# Reshaping an antibody interface against Campylobacter acyl carrier protein

The target was acyl carrier protein from Campylobacter: MTKKEFDNTLKQMALTRQEFCRLTGLAYSTVANWNDEKLPIPSWVGSWIENYEKAKSYESMRDQVFRIEKIK

The starting antibody Fv, numbered sequentially along each chain: VH: QVQLLESGGKLVKPGGSLRLSCAASGFTVSDYEMIWIRQAPGKGLEWISYIDSLEGYKIYADSLMGRFTISRDNAKNSLYLQMNSLRTEDTAVYYCARIGKFIDPDGNFLGLLEHWGQGTLVTVSS VL: DIVMTQSPLSLPVTPGEPASISCRSSQSFEDSEGITLLEWYLQKPGQSPQLLIYLVSNRASGVPDRFSGSGSGTDFTLKISRVEAEDAGVYYCMQSSELPWTFGGGTKVEIK

In silico complex, binder last:
Amino acid sequence: MTKKEFDNTLKQMALTRQEFCRLTGLAYSTVANWNDEKLPIPSWVGSWIENYEKAKSYESMRDQVFRIEKIK
Amino acid sequence: QVQLLESGGKLVKPGGSLRLSCAASGFTVSDYEMIWIRQAPGKGLEWISYIDSLEGYKIYADSLMGRFTISRDNAKNSLYLQMNSLRTEDTAVYYCARIGKFIDPDGNFLGLLEHWGQGTLVTVSS
Amino acid sequence: DIVMTQSPLSLPVTPGEPASISCRSSQSFEDSEGITLLEWYLQKPGQSPQLLIYLVSNRASGVPDRFSGSGSGTDFTLKISRVEAEDAGVYYCMQSSELPWTFGGGTKVEIK
């Protein structure tokens, strides 16, 4: 994953670098210093983002189910 | 409490090799990004090397010209700097430092150099 | 590389007087979220450096409130409102926004 792809993906997910750091436990300077030449984005980051998106989709479905159950 | 202790600094001749050690206590070295910084006598601070947590990605200042290698030994909870082809301009106090994981009162998740070792002196002279 | 230039090089101060140290960068290093990773360190005689200020203006844990940081763009300032004897040492600014991380040349504060 390139630095540009990373930044665009966070923007699409409405995540700031600050929130990404909070969720992953990475320091802000670490994320800020990622670059394609000297400090490429670690391979796990792409997988983490994919799983985060899946978890958000699952939470939305779960919350809709909970709303239906409460109405009953 | 977090502590870092450098060792291995001594007098070496130009062209020689030396390995510095940084013993860590109060934290697990592999969980943190770690760096080496040096300071020539009477001079300022120079960042020279970095090692990433977990994957162990390594970065060096261009001024080192590939002569140094950063590494860690998780079993000994220690950071190392292997220095080869030493030159007189490598004469310095060498510090190891941890990039901390800090959440400030405003909720910023930051990497700060709050913990430095005491330094170890490397002298490169004929 | 981002060059960090400090002034003055040496700053003799009478105890109780204010001190002001300038740090200028060759270019801005503010990121897309408005974050400028500028830090100040104090190296007391015979000691390793210690963090004073992070994010331009935030005091590190245990740092007295007589220390304050400010600035934007390429111009940054560390102020000590009332210098004490324990404040003697060399002060460094440092940027960690872009590799290679770079320090200023240092400002030696001496207590008269």
């Amino acid at each position: 994953m390139t630095k540009k792809e990373f930044d665009n993906t966070l923007k699409q997910m409405a995540l700031t670098r600050q929130e990404f750091c909070r969720l992953t436990g990475l320091a802000y300077s670490t994320v800020a210093n990622w670059n394609d030449e000297k400090l490429p984005i670690p391979s796990w980051v792409g997988s983490w983002i994919e799983n985060y998106e899946k978890a958000k989709s699952y939470e939305s479905m779960r919350d809709q189910v909970f709303r239906i159950e409460k109405i009953k | 409490q977090v502590q870092l202790l450098e060792s291995g600094g001594k007098l070496v001749k130009p062209g020689g090799s030396l390995r510095l050690s940084c013993a860590a206590s109060g934290f697990t070295v592999s969980d943190y990004e770690m760096i080496w910084i040096r300071q020539a006598p009477g001079k300022g601070l120079e960042w020279i090397s970095y090692i990433d947590s977990l994957e162990g990605y390594k970065i060096y200042a261009d001024s080192l010209m590939g002569r140094f290698t950063i590494s860690r030994d998780n079993a000994k909870n220690s950071l190392y700097l292997q220095m080869n082809s030493l030159r007189t301009e490598d004469t310095a106090v060498y510090y190891c430092a941890r990039i901390g994981k800090f959440i400030d009162p405003d909720g910023n998740f930051l990497g700060l150099l709050e913990h430095w070792g005491q330094g170890t002196l490397v002298t490169v002279s004929s | 590389d981002i060059v960090m230039t400090q002034s003055p090089l040496s700053l003799p101060v009478t105890p109780g007087e204010p001190a002001s140290i300038s740090c200028r960068s060759s270019q801005s290093f503010e990121d897309s979220e408005g974050i400028t990773l500028l830090e100040w360190y104090l190296q007391k005689p015979g000691q390793s450096p210690q963090l004073l200020i992070y994010l331009v203006s935030n005091r590190a844990s245990g740092v007295p409130d007589r220390f304050s940081g400010s600035g934007s763009g390429t111009d940054f300032t560390l102020k000590i409102s009332r210098v004490e004897a324990e404040d003697a040492g060399v002060y460094y600014c440092m940027q960690s926004s872009e590799l290679p991380w770079t320090f200023g040349g240092g400002t030696k504060v001496e207590i008269k």

All structures and outcomes described here were predicted by computer, and none was confirmed by experiment.

## CDR-L3 and CDR-H2 around target Asn33 and Leu39

The first variant, VL p.Ser32Pro + p.Leu99Arg, was predicted to leave the stability of the complex about the same. VL Leu99 had rested against target Leu39, whereas arginine lay against target Asn33 and hydrogen-bonded to it. The backbone of VL Ser97 also gained a bond to that asparagine, while VL position 32 made no lasting contact in either form. The new polar contacts may only have offset the lost hydrophobic one. The starting design remained the parent, the best design so far and the base for the next swaps.

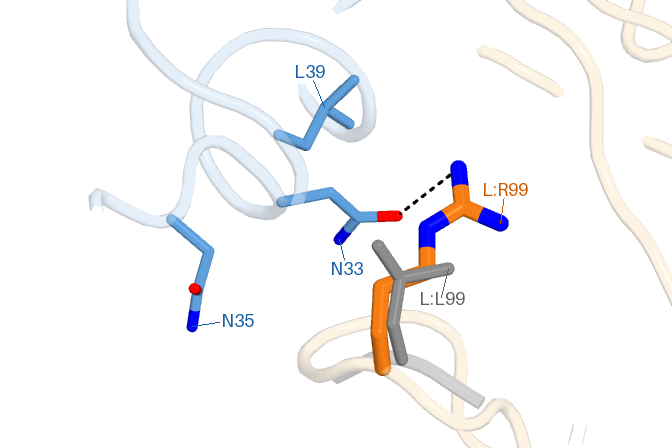
VL p.Leu99Arg near target Asn33, Asn35 and Leu39, with the old side chain in gray, the new one in orange and target residues in blue. Dashes in these pictures mark polar contacts in a single prediction; the text counts only contacts that most of the models share.

VL p.Trp101Thr made no appreciable difference to predicted stability. Tryptophan had both touched and hydrogen-bonded to target Asn33, and the much smaller threonine did neither. VH Glu55 also lost contact with target Pro42, and VH Phe109 lost its backbone bond to target Tyr28. The contacts did not explain why these losses were tolerated, and the swap was not kept.

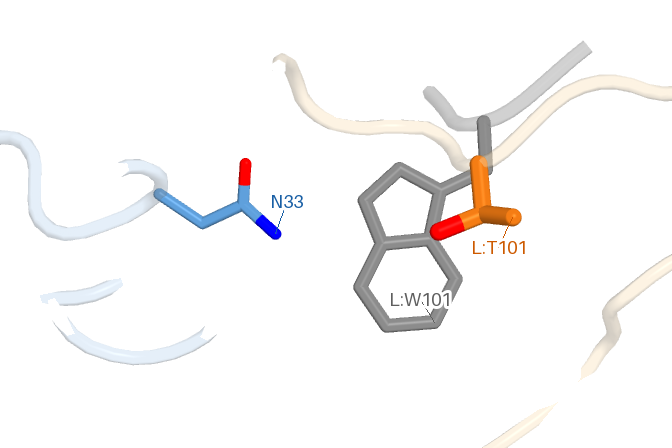
VL p.Trp101Thr beside target Asn33.

With VH p.Tyr57Thr + VL p.Ser32Gly, the modelled complex was about as stable as before, so the parent stood. The VH Tyr57 ring had leaned on target Pro40, and threonine met target Leu39 instead, perhaps an even trade of nonpolar contacts. Like serine, VL Gly32 had no consistent partner on the target.

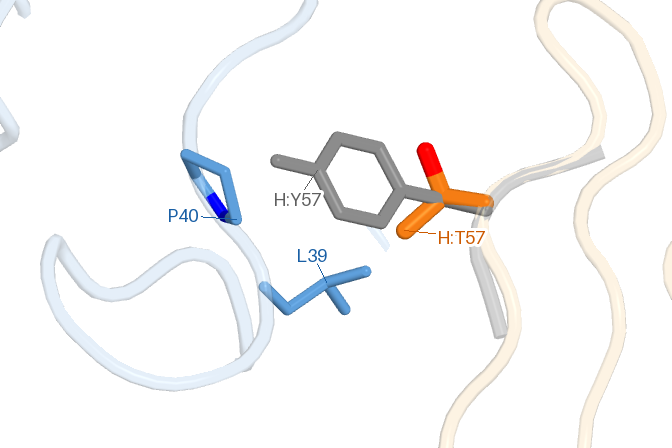
VH p.Tyr57Thr with target Leu39 and Pro40.

VL p.Ala60Leu + p.Trp101Tyr was predicted to stabilize the complex. VL Tyr101 kept both the packing and the hydrogen bond with target Asn33, offering a smaller ring and a hydroxyl in place of the indole. VL position 60, in CDR-L2, did not engage the target before or after. A better fit for tyrosine was plausible, but the contacts at these positions were unchanged and neither swap was tested alone. Both passed into the new parent.

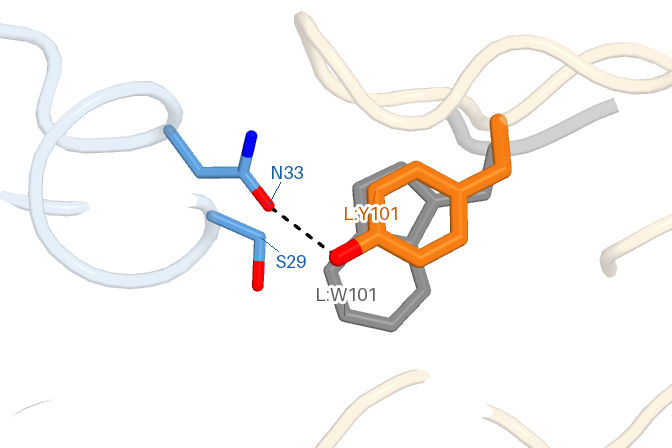
VL p.Trp101Tyr next to target Ser29 and Asn33.

## Contacts with target Tyr28, Thr30 and the Lys38 loop

The pair VH p.Ile59Tyr + VL p.Ile35Phe was predicted to destabilize the complex severely. In the parent, VH Ile59 sat against target Lys38 and Leu39, and VL Ile35 against target Tyr28. The variant could not be placed reliably on the target, so its contacts were unknown. One or both aromatic rings may have been too bulky for a space that suited isoleucine, and the pair was discarded.

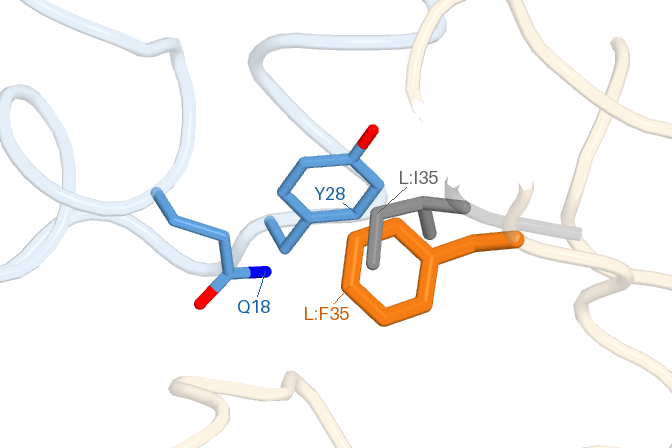
VL p.Ile35Phe with target Gln18 and Tyr28.

A single swap in CDR-H1, VH p.Glu33Asn, stabilized the predicted complex and was carried forward. Glutamate had pressed against target Thr30 and hydrogen-bonded to it, while asparagine retained just the bond. Elsewhere, VH Leu54 gained contact with target Leu26, and VH Glu55 lost a hydrogen bond to the backbone of target Ser43. A threonine hydroxyl needs no charged partner, so a shorter, neutral amide may have satisfied it at a lower cost in shedding water.

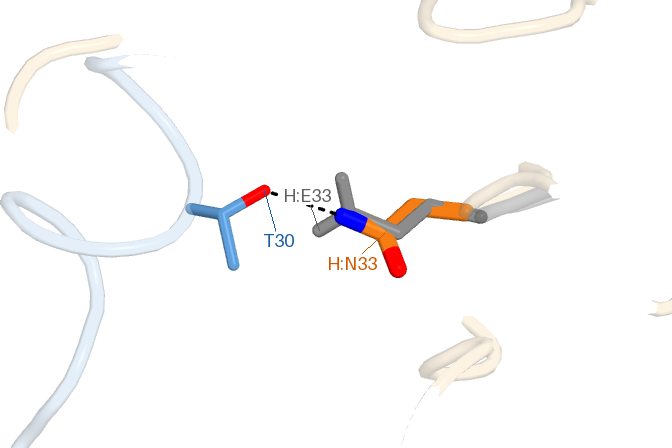
VH p.Glu33Asn beside target Thr30.

## CDR-H3 and CDR-L1, from target Lys11 to Tyr28

Predicted stability hardly moved with VH p.Phe109Tyr, which was not adopted. Both rings lay across target Cys21, Arg22 and Gly25, and both residues made a backbone-to-backbone hydrogen bond with target Tyr28. The added hydroxyl found no evident partner. VH Glu55 recovered its bond to target Ser43, without apparent benefit.

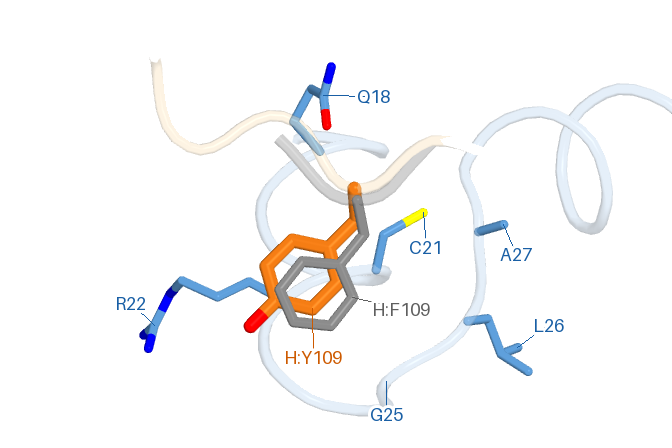
VH p.Phe109Tyr among target Gln18, Cys21, Arg22 and Gly25 through Ala27.

Together, VH p.Tyr32Ser + VH p.Lys101Ile + VL p.Ser32Asp were predicted to stabilize the complex. VH Lys101 had only grazed target Gly25, but isoleucine settled against target Ala27, giving that methyl group a hydrophobic neighbour. VL Asp32 formed a salt bridge with target Lys11, something the earlier serine, proline and glycine could not offer. VL Ile35 also picked up contact with target Gln18, while VH position 32 had no steady contact either way. The new packing and the charge pair were both likely contributors, although their effects could not be separated. This variant became the parent.

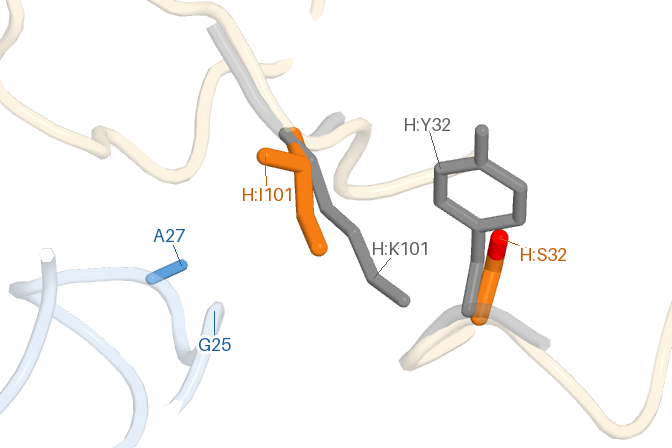
VH p.Lys101Ile + p.Tyr32Ser with target Gly25 and Ala27.

## CDR-H3 over target Cys21, Arg22 and Gly25

On this new parent, VH p.Phe109Tyr was predicted neither to stabilize nor to destabilize the complex. Tyrosine again reproduced the ring contacts of phenylalanine and its backbone bond to target Tyr28, suggesting that the shared ring mattered more than the hydroxyl. Phenylalanine stayed.

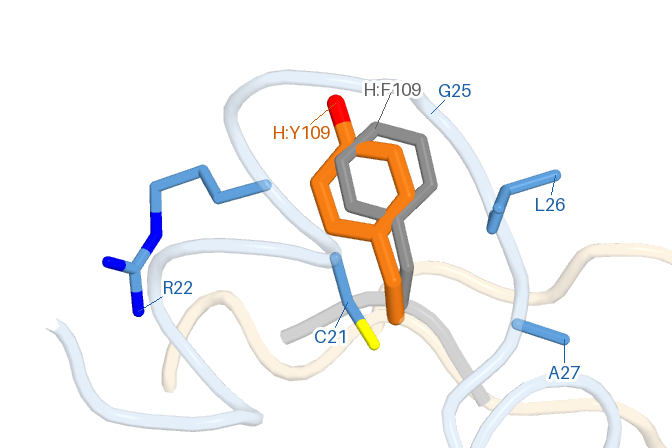
VH p.Phe109Tyr against target Cys21, Arg22 and Gly25.

VH p.Phe102His + p.Phe109Tyr left computed stability essentially unchanged and was set aside. Neither phenylalanine nor the more polar histidine at VH position 102 held a contact with the target, and VH Tyr109 covered the same patch as before. Even within CDR-H3, a side chain can lie outside the interface.

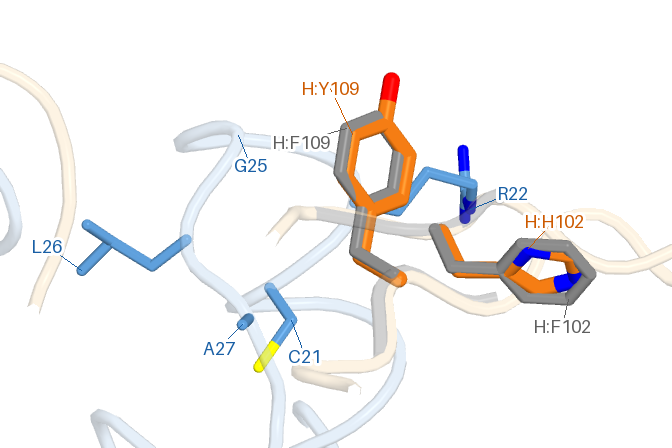
VH p.Phe102His + p.Phe109Tyr, shown with target Cys21, Arg22 and Gly25.

The combination VH p.Phe109Leu + VL p.Ser96Asn + VL p.Leu99Ser was predicted to destabilize the complex and was dropped. VH Leu109 kept the bond to target Tyr28 and still touched target Arg22 and Gly25, but it met target Leu26 in place of Cys21. VL Asn96 preserved the hydrogen bond to target Asn33, which came from the binder's backbone. VL Leu99 had packed against that same asparagine in this parent, whereas serine only brushed it and target Leu39. Losing the flat ring, the leucine's bulk or both could have loosened the fit, though no single swap could be blamed.

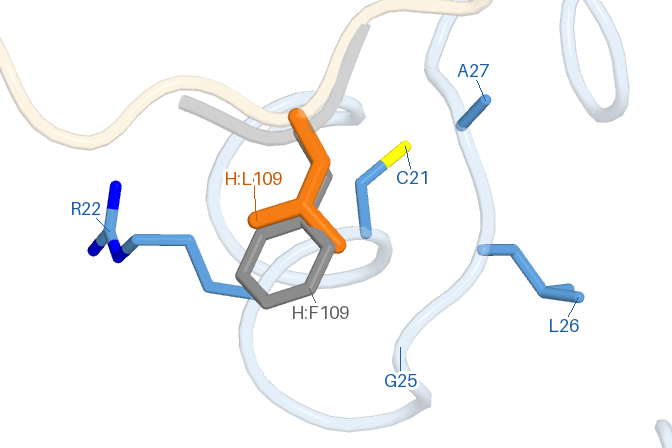
VH p.Phe109Leu near target Cys21, Arg22, Gly25 and Leu26.

For VH p.Lys58Glu + p.Phe109Tyr, the prediction was no real change in stability, and the parent was retained. VH position 58 lay between two CDR-H2 residues that touched the target, yet it made no steady contact with either charge, which may explain why the reversal mattered so little. VH Tyr109 once more matched the contacts of phenylalanine.

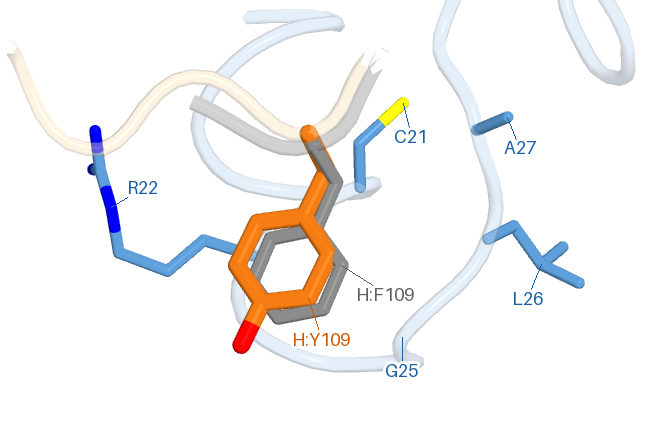
VH p.Phe109Tyr alongside target Cys21, Arg22 and Gly25 through Ala27.

VH p.Lys58Glu + p.Ile99Val + p.Phe109Tyr came out level with the parent in predicted stability and did not replace it. VH Ile99 had only skimmed target Ser29, and valine, one carbon smaller, did the same. VH Glu58 stayed uninvolved and VH Tyr109 held its usual place. VH Tyr50 lost its contact with target Leu39 at no clear cost, perhaps because other CDR-H2 residues still covered that leucine.

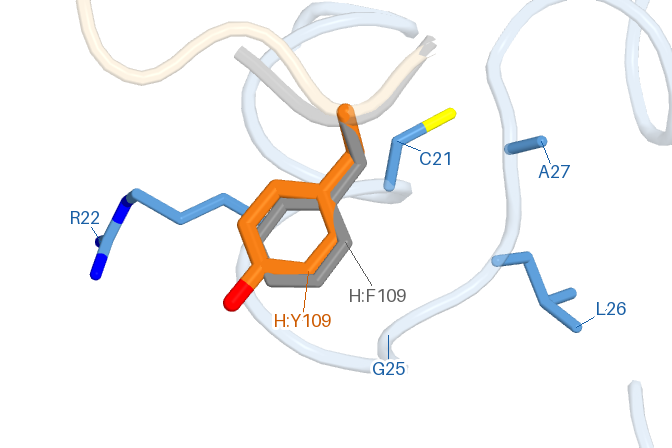
VH p.Phe109Tyr facing target Cys21, Arg22 and Gly25.

VH p.Phe109Tyr + p.Glu114Met had a neutral predicted effect on the complex. Exchanging an acid for a nonpolar chain at VH position 114 neither made nor broke a lasting target contact, and the ring at VH position 109 kept its partners. Neither swap was carried forward.

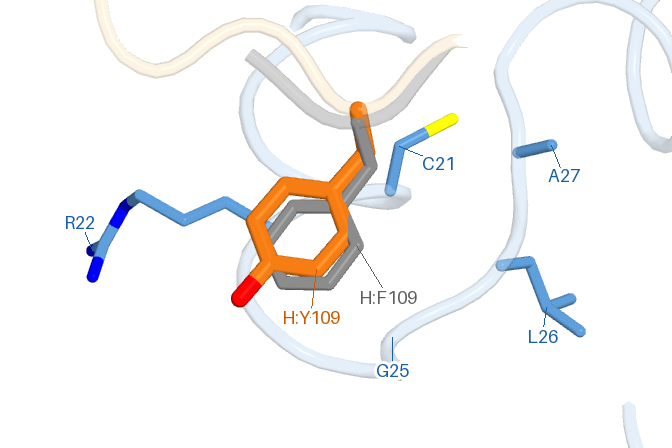
VH p.Phe109Tyr with target Cys21, Arg22, Gly25, Leu26 and Ala27.

## VH contacts with target Gln18, Arg22 and Thr30

VH p.Asn33Tyr + p.Asn108Glu was predicted to destabilize the complex, leaving the parent in place. VH Asn108 had scarcely reached target Gln18, while glutamate lay against it and formed a salt bridge with target Arg22. However, VH Tyr33 touched target Thr30 without the hydrogen bond that both asparagine and glutamate had made there, and VH Leu54 lost contact with target Leu26. These losses may have outweighed the salt bridge, but the effect of VH Glu108 alone remained unknown.

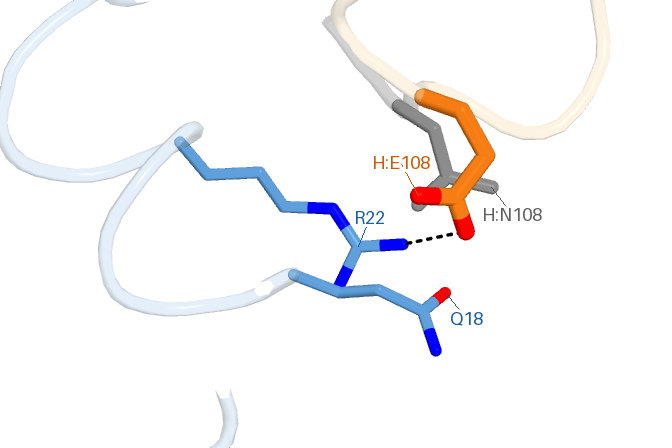
VH p.Asn108Glu beside target Gln18 and Arg22.

## The whole interface

The best design overall was: VH: QVQLLESGGKLVKPGGSLRLSCAASGFTVSDSNMIWIRQAPGKGLEWISYIDSLEGYKIYADSLMGRFTISRDNAKNSLYLQMNSLRTEDTAVYYCARIGIFIDPDGNFLGLLEHWGQGTLVTVSS VL: DIVMTQSPLSLPVTPGEPASISCRSSQSFEDDEGITLLEWYLQKPGQSPQLLIYLVSNRLSGVPDRFSGSGSGTDFTLKISRVEAEDAGVYYCMQSSELPYTFGGGTKVEIK

It carried VH p.Tyr32Ser + p.Glu33Asn + p.Lys101Ile and VL p.Ser32Asp + p.Ala60Leu + p.Trp101Tyr. Together, these swaps were predicted to stabilize the complex greatly relative to the start, with moderate confidence in the modelled interface.

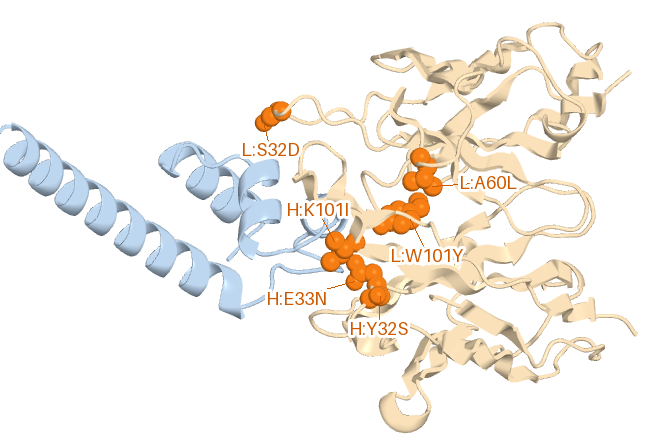
The final complex, with the target in pale blue, the binder in pale orange and side chains that differ from the start as orange spheres.

## What the predictions favored

On the polar parts of the target, the predictions favored neutral hydrogen-bonding partners: asparagine at VH 33 for target Thr30 and, as one of a pair of swaps, tyrosine at VL 101 for target Asn33. The backbones of VL Ser96 and Ser97 also held that target asparagine. The target's basic residues were met by acids in CDR-L1, with VL Asp31 pairing with Arg17 and VL Asp32 with Lys11.

For packing, the favored design had an aromatic ring at VH 109 over target Cys21, Arg22 and Gly25, where phenylalanine and tyrosine served equally well. Aliphatic side chains surrounded it and the polar sites: VH Ile101 on target Ala27, VH Leu54 on target Leu26 and Pro42, VL Ile35 and Leu37 on target Tyr28, and VL Leu99 on target Asn33. VH Tyr50, Tyr57 and Ile59 covered the target loop around Leu39.

The warnings all came from combined swaps. The predictions disfavored aromatic rings at VH 59 and VL 35 together, smaller side chains at VH 109 and VL 99 alongside VL Asn96, and tyrosine at VH 33 even when accompanied by a new salt bridge from VH Glu108. Overall, they favored keeping the existing hydrophobic fit and the hydrogen bond to target Thr30 while adding well-matched contacts around them.